How does an antibody domain grip a largely helical patch where oily methionine, leucine and isoleucine side chains lie among positively charged ones? It must bury the hydrophobic surface without leaving charged groups short of partners or water. Here the patch belongs to an SCP2 domain-containing protein from Candidatus Lokiarchaeota, and the binder is a nanobody. All structures and binding effects below come from computation, not experiment.

Target: MSFPKTEVRRGFAGMLWMQMERLNRNDKFKELYKDAKLTILYNLTDQPYGALIIVDKGTINVKHVKNDKETLKNQKVDASMSCRAELFFVLGGGQMSKIRMMGKMLTGKLKIKGAKKMQELQKIMALLG

Starting nanobody: QVKLEESGGGLVQAGGSLRLSCAASGRTLSIFTVGWFRQTPGKERELVAAIDGIDGSTHYADSVKGRFTISRDNAKSTVYLQMNSLKPEDTAVYYCAALDQETYDIYWGPGTQVTVSS

Co-folded model of the target and the binder:
Amino acid sequence: MSFPKTEVRRGFAGMLWMQMERLNRNDKFKELYKDAKLTILYNLTDQPYGALIIVDKGTINVKHVKNDKETLKNQKVDASMSCRAELFFVLGGGQMSKIRMMGKMLTGKLKIKGAKKMQELQKIMALLG
Amino acid sequence: QVKLEESGGGLVQAGGSLRLSCAASGRTLSIFTVGWFRQTPGKERELVAAIDGIDGSTHYADSVKGRFTISRDNAKSTVYLQMNSLKPEDTAVYYCAALDQETYDIYWGPGTQVTVSS
Repeated sequence: MSFPKTEVRRGFAGMLWMQMERLNRNDKFKELYKDAKLTILYNLTDQPYGALIIVDKGTINVKHVKNDKETLKNQKVDASMSCRAELFFVLGGGQMSKIRMMGKMLTGKLKIKGAKKMQELQKIMALLG
Repeated sequence: QVKLEESGGGLVQAGGSLRLSCAASGRTLSIFTVGWFRQTPGKERELVAAIDGIDGSTHYADSVKGRFTISRDNAKSTVYLQMNSLKPEDTAVYYCAALDQETYDIYWGPGTQVTVSS
């Protein structure tokens, strides 16, 4: 399924899309992930919407998703990261020490499920560099 | 895969000291972040202190900074919490938890009671 030109991506999902969309023009990404199917949820626990990152047969898309229990419970994902928006941006900016990040995980303020699949997303993101 | 057991709890007078131990069996703690938590009835568990098994860096809650010291002995697969200048508000069940830095799995000990009398 191709993505329509008029698809609206707002807020957090829109921000991620702006960073990731050029992967669809990256030949290395398209070759390495031509047979891949990977869905990852970024759940911003204090925001009305999070984001789904969808890798499917050499393409990537980012969709917004409502932050409510029924919608999130019904998402079939390979990995997820859940935290408050402020923490997500602090982590993305590299401003938090390792011990403090691990403390956030120990307290449940940062929850990561599917560690190997989350690491796969990191490899995908590295292709943008 | 890793089993944790706390020891060293008990009854102590305000101003006193206790040393808690968190011993691991099954695997070494060198690839884990180990935290000490405490919980009073009706409240959520509070992270008190944490230590990185790889680089030894530490973190303390503000309420215990300067009074509590977390340390490790990798040869004994044990993490310690030295608690000095104890106050009645330090009374709680203390738990150790180990976070596997590769999988992010978290393992919990059963807890040990610390009671600080005024």

Numbering runs sequentially along each chain, not by an antibody scheme. Each mutant is made from, and compared with, the working design, initially this nanobody.

Problem. Do I31→G, T33→I and I106→K together reduce the binder's predicted hold on the target?

Solution. No, the modelled hold becomes firmer, and this becomes the working design. In CDR1, position 31 makes no steady contact either way, while I33 offers target M102 a more hydrophobic neighbour than threonine does. In CDR3, K106 still lies against target L106 and adds a hydrogen bond to the target's M105 backbone. Binder E44 gains a salt bridge to target K109, and binder W108 a hydrogen bond to the target's L106 backbone. No single change can be credited.

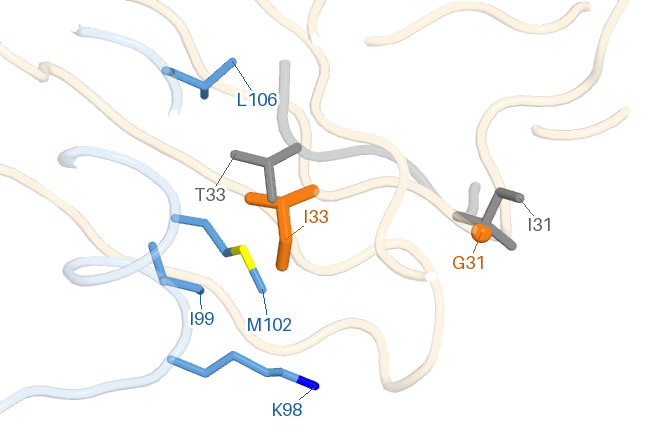
T33→I and I31→G near target K98, I99, M102 and L106, with old side chains gray, new ones orange and target residues blue. Each close-up shows one of several predicted models, with close polar atoms joined by dashes; the text counts only contacts that most of the models share.

Problem. Hypothetically, would K106→Y make predicted binding worse or better?

Solution. Worse. Tyrosine still meets target L106, but the hydrogen bond to the target's M105 backbone disappears, as does the one from binder W108. The rigid ring may unsettle neighbours that flexible lysine accommodates.

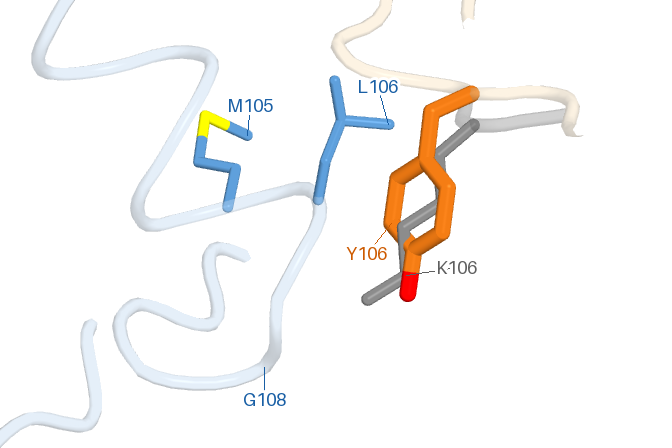
K106→Y beside target M105, L106 and G108.

Problem. Would the mutant with A50→F, S57→A and L99→I be preferred for engaging the target?

Solution. No, the working design is predicted to bind far better, and the mutant cannot be placed reliably. Before the changes, CDR2's A50 and S57 only graze target I99, while CDR3's L99 contacts target M102, M105 and L106. Crowding by phenylalanine is plausible, but this mutant cannot establish it.

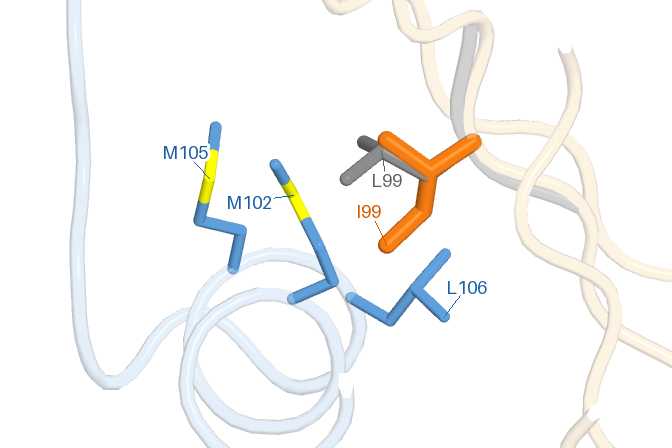
L99→I, overlaid on the earlier pose, with target M102, M105 and L106.

Problem. Would one anticipate weaker binding with A98→P, L99→K and Y104→M in CDR3?

Solution. Yes, far weaker binding is predicted, with no dependable pose. Lysine brings charge to a hydrophobic contact, methionine removes the ring lying against target M105, I112 and A115, and proline constrains the backbone near target L106. Any of these could be responsible.

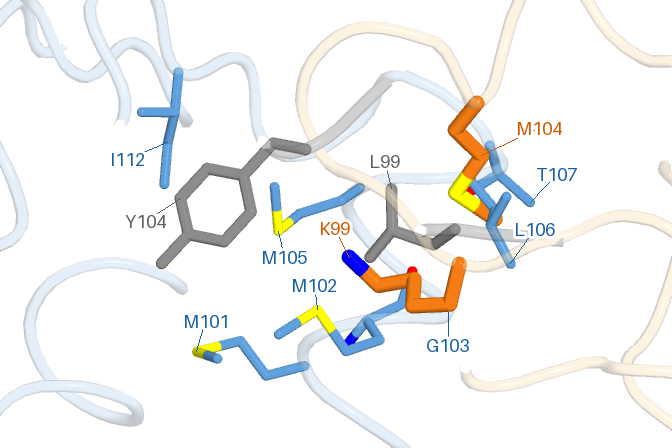
L99→K and Y104→M, overlaid on the earlier pose, near target M102, M105, L106 and I112.

Problem. How would T58→F and E102→T change the interaction?

Solution. They likely wouldn't, by the prediction, so neither is kept. CDR2 position 58 only brushes target I99 with either side chain. CDR3 position 102 trades a backbone hydrogen bond to target Q119 for glancing contact, at no evident net cost.

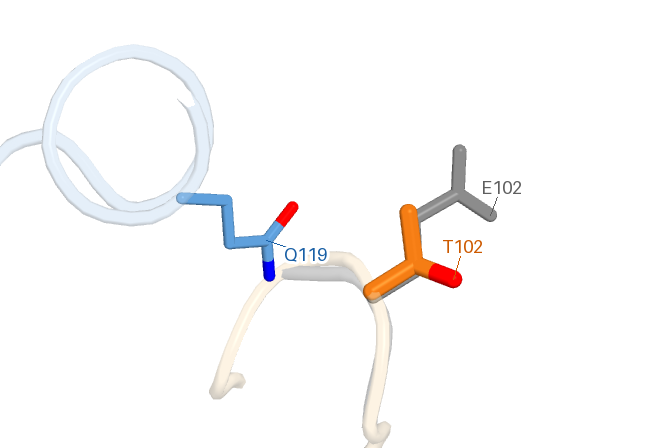
E102→T beside target Q119.

Problem. Would the mutant with I33→N, S57→Y and L99→I bind less well?

Solution. Yes, far less well in the model, which finds no trustworthy placement. Asparagine puts a polar amide where isoleucine meets target M102, and tyrosine adds bulk near target I99. Their effects cannot be separated from that of L99→I.

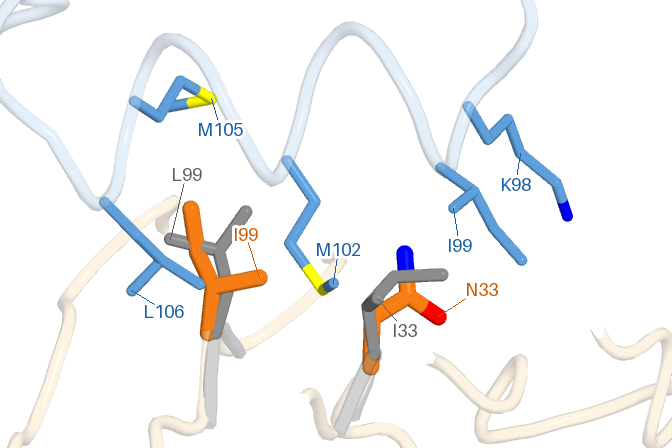
L99→I and I33→N near target K98, I99, M102, M105 and L106.

Problem. Does A50→W alone reduce the predicted hold?

Solution. Yes, greatly, and the binding geometry becomes uncertain. Alanine's faint contact with target I99 might suggest a gap to fill, but there is probably too little room for a ring, which would also fit the earlier phenylalanine mutant.

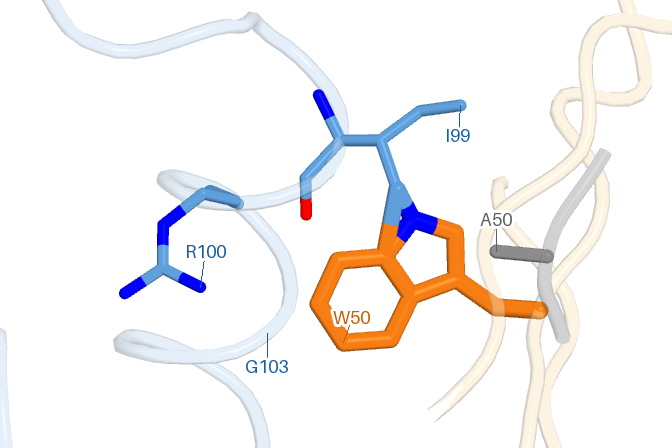
A50→W near target I99, R100 and G103.

Problem. Would D52→N in CDR2 make computed binding worse or better?

Solution. Worse. Aspartate forms a salt bridge with target K98, whereas asparagine rests against target I99 instead. Since the two are nearly the same size, the lost charge is the likely cause.

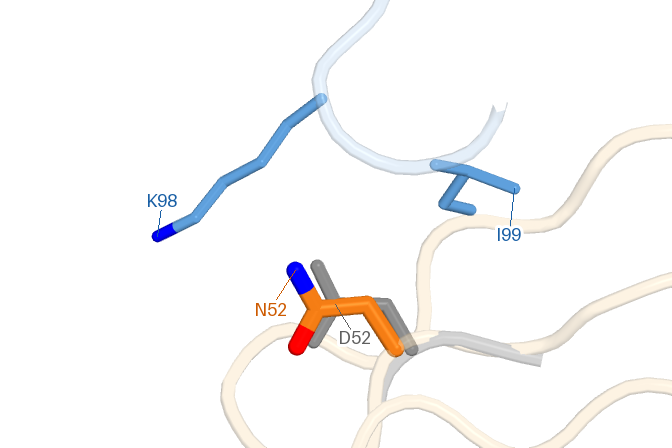
D52→N beside target K98 and I99.

Problem. Would the mutant with S57→T, A98→I and Y104→F be preferred?

Solution. No, the working design is predicted to bind better. Binder positions 57 and 98 remain marginal contacts, while F104 keeps tyrosine's partners and adds target M102. The contacts do not explain the decline, though the missing hydroxyl or added bulk could matter.

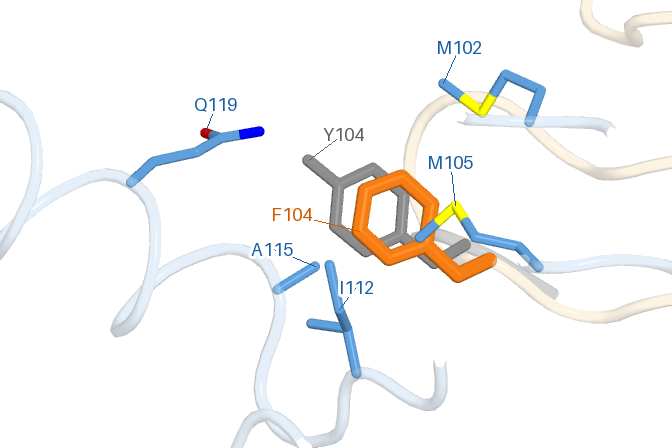
Y104→F among target M102, M105, I112, A115 and Q119.

Problem. Would one anticipate weaker binding from L99→I alone?

Solution. No, better binding is predicted, and this becomes the working design. Isoleucine keeps leucine's contacts with target M102, M105 and L106, and binder Y104 now reaches target M102. Branching nearer the backbone may suit this hydrophobic surface. The earlier mutants containing L99→I therefore probably suffer from their other changes.

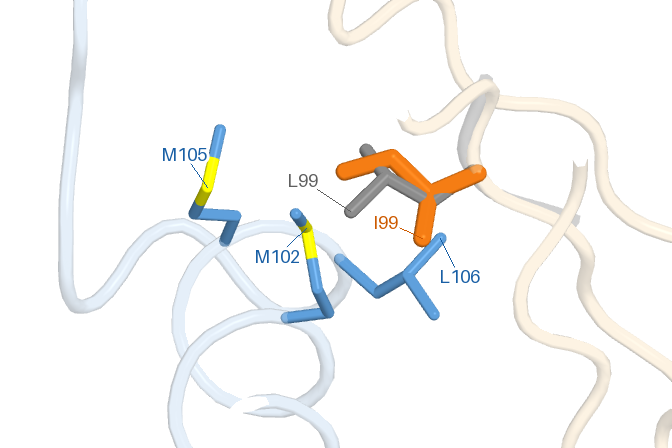
L99→I against target M102, M105 and L106.

Problem. How would D52→Y change the interaction?

Solution. It is predicted to weaken it severely, leaving no credible pose. Tyrosine, like asparagine, cannot form the salt bridge with target K98, and its bulk may explain the heavier penalty.

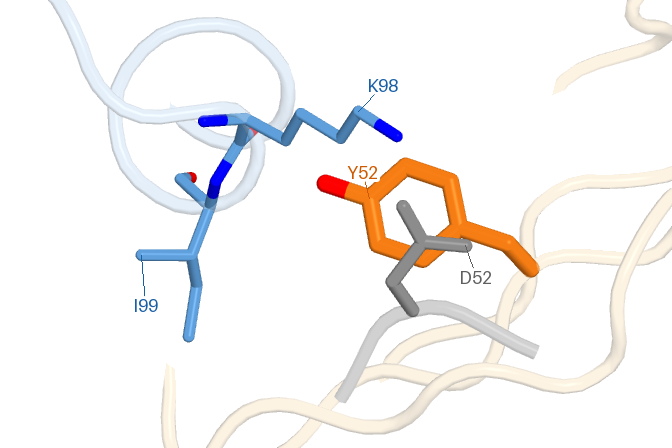
D52→Y near target K98 and I99.

Problem. Would the mutant with A50→G and E102→K bind less well?

Solution. No, it is predicted to bind better and becomes the working design. G50 still only skims target I99. Binder position 102, by now a glancing contact, regains its backbone hydrogen bond to target Q119, although such a bond does not require lysine. Binder K106 loses its hydrogen bond, so that one appears dispensable. Glycine may relieve crowding, but neither change is isolated.

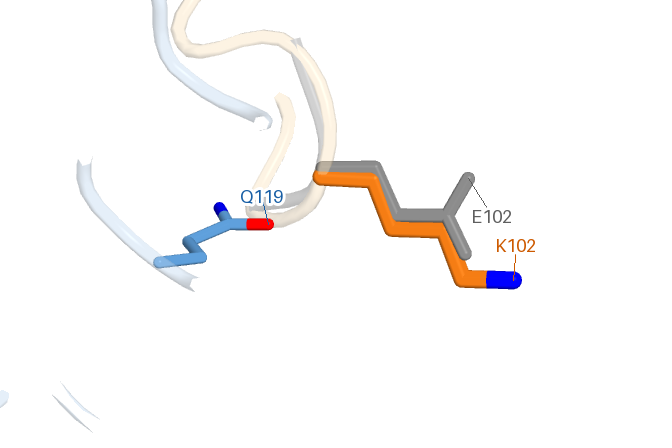
E102→K beside target Q119.

Problem. Does G50→S reduce the predicted hold?

Solution. Yes, sharply. Serine presses against target I99 and binder K106 recovers its hydrogen bond, but binder F37 loses target G103, binder D52 loses target I99, and binder W108 loses its backbone partner. Even a small polar side chain here seems to shift the whole interface.

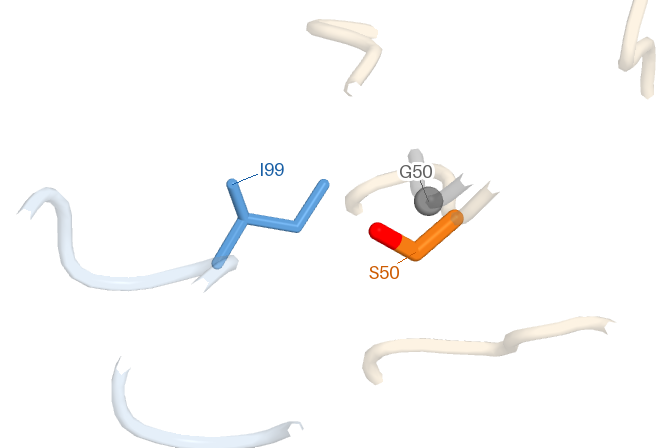
G50→S beside target I99.

Problem. Would F32→Y, G53→L and D105→K make modelled binding worse or better?

Solution. Neither, so the working design stays. These positions, one in each CDR, make no lasting target contact before or after. Binder Q101 picks up target M102 and binder K106 regains its hydrogen bond, without evident benefit.

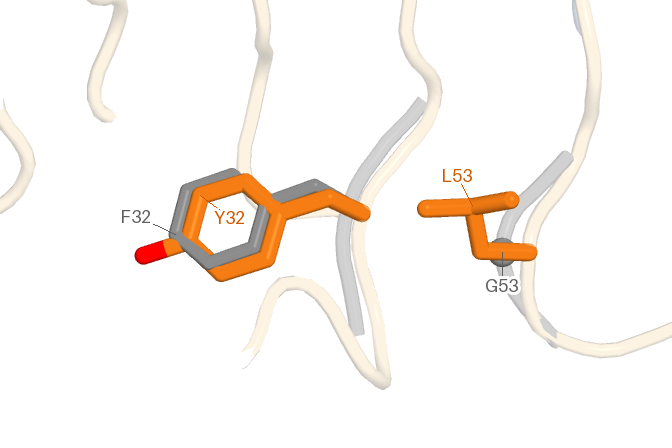
F32→Y and G53→L, with no target residue close enough to draw.

Problem. Would G53→L and D105→K be preferred on their own?

Solution. No, predicted binding is about equal. Both side chains stay clear of the target, which probably explains why added bulk and reversed charge are tolerated. Binder K106's hydrogen bond again returns to no clear advantage.

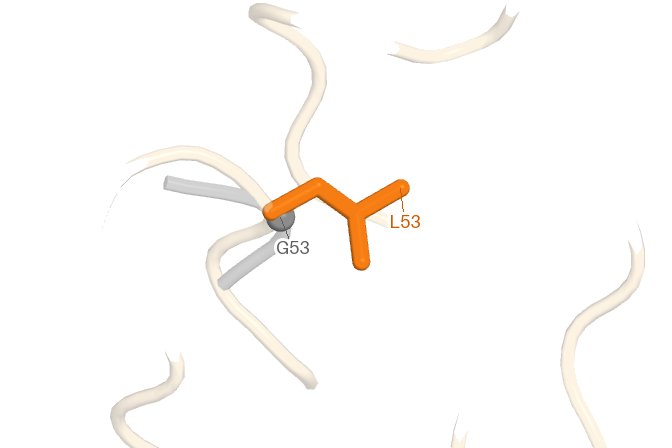
G53→L, with no target residue near enough to show.

Problem. Would one anticipate weaker binding with T58→F and H59→T in CDR2?

Solution. No, comparable binding is predicted, and neither is kept. F58 remains peripheral. Histidine lies against target I99 and R100, while threonine keeps the former and hydrogen-bonds to the latter. Binder L47 and the Y60 backbone also engage target R100. The new bonds may merely offset the lost ring contact and displaced water.

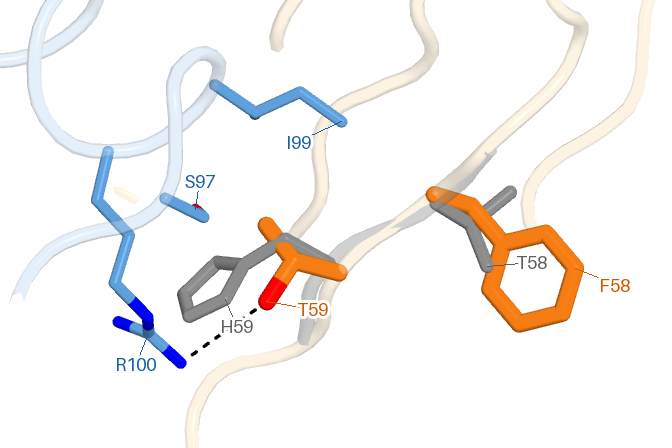
H59→T and T58→F near target S97, I99 and R100.

Problem. How would F32→Y alone change the interaction?

Solution. The prediction is essentially unchanged, and the working design stands. Neither ring steadily touches the target, so the added hydroxyl apparently finds no partner there.

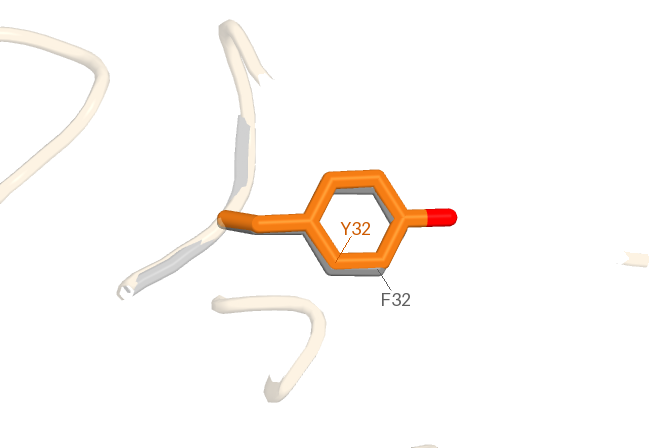
F32→Y, with no target residue within drawing range.

Problem. Would the mutant with T28→S, G53→L and Y107→N bind less well?

Solution. No, about as well in the model, so it is not adopted. Binder positions 28 and 53 remain away from the target. In CDR3, asparagine gives up tyrosine's faint contact with target L106, which seems to contribute little.

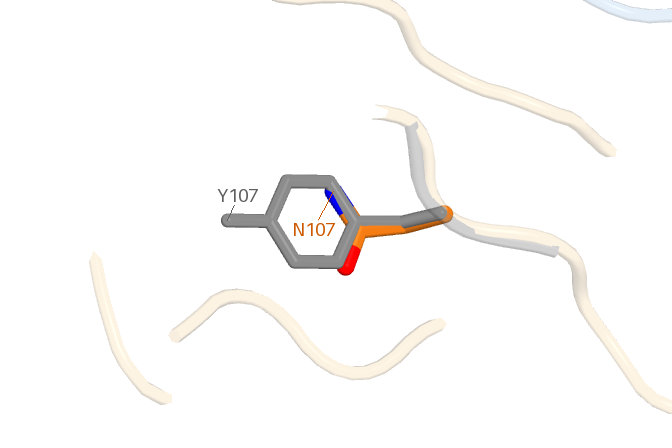
Y107→N, with no target residue close enough to draw.

The best design carries I31→G, T33→I, A50→G, L99→I, E102→K and I106→K. It is predicted to bind far better than the start, with a confidently modelled interface.

Final nanobody: QVKLEESGGGLVQAGGSLRLSCAASGRTLSGFIVGWFRQTPGKERELVAGIDGIDGSTHYADSVKGRFTISRDNAKSTVYLQMNSLKPEDTAVYYCAAIDQKTYDKYWGPGTQVTVSS

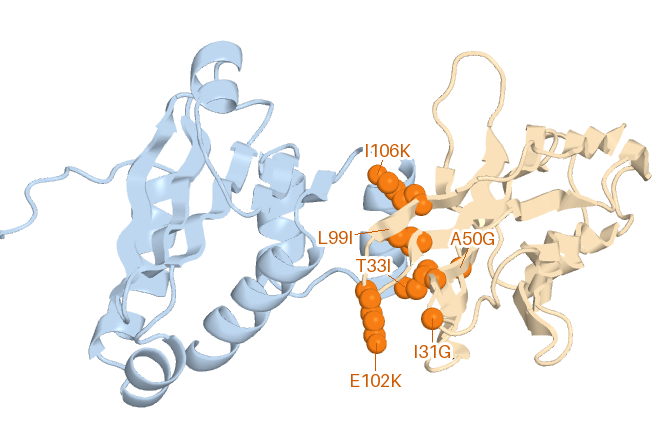
The final complex, with the target pale blue, the binder pale orange and side chains that differ from the start as orange spheres.

For this target, the predictions favor hydrophobic cover over its M102, M105 and L106, supplied by binder I33, F37, I99, Y104 and W108, with isoleucine preferred to leucine at 99. Around that core they favor charge pairing: binder D52 with target K98 and, though untested by any change, binder E44 with target K109. Binder Q101, K102 and Y104 hydrogen-bond to target Q119, and binder W108 to the target's L106 backbone. Position 50 of the binder appears to need minimal size, and its position 106 does better with lysine than tyrosine.

The predictions disfavor rings or serine at binder position 50, loss of the acid at 52 and, less certainly, polar or charged replacements at 33 and 99. The changes tried at binder positions 28, 32, 53, 58, 59, 105 and 107 make little predicted difference.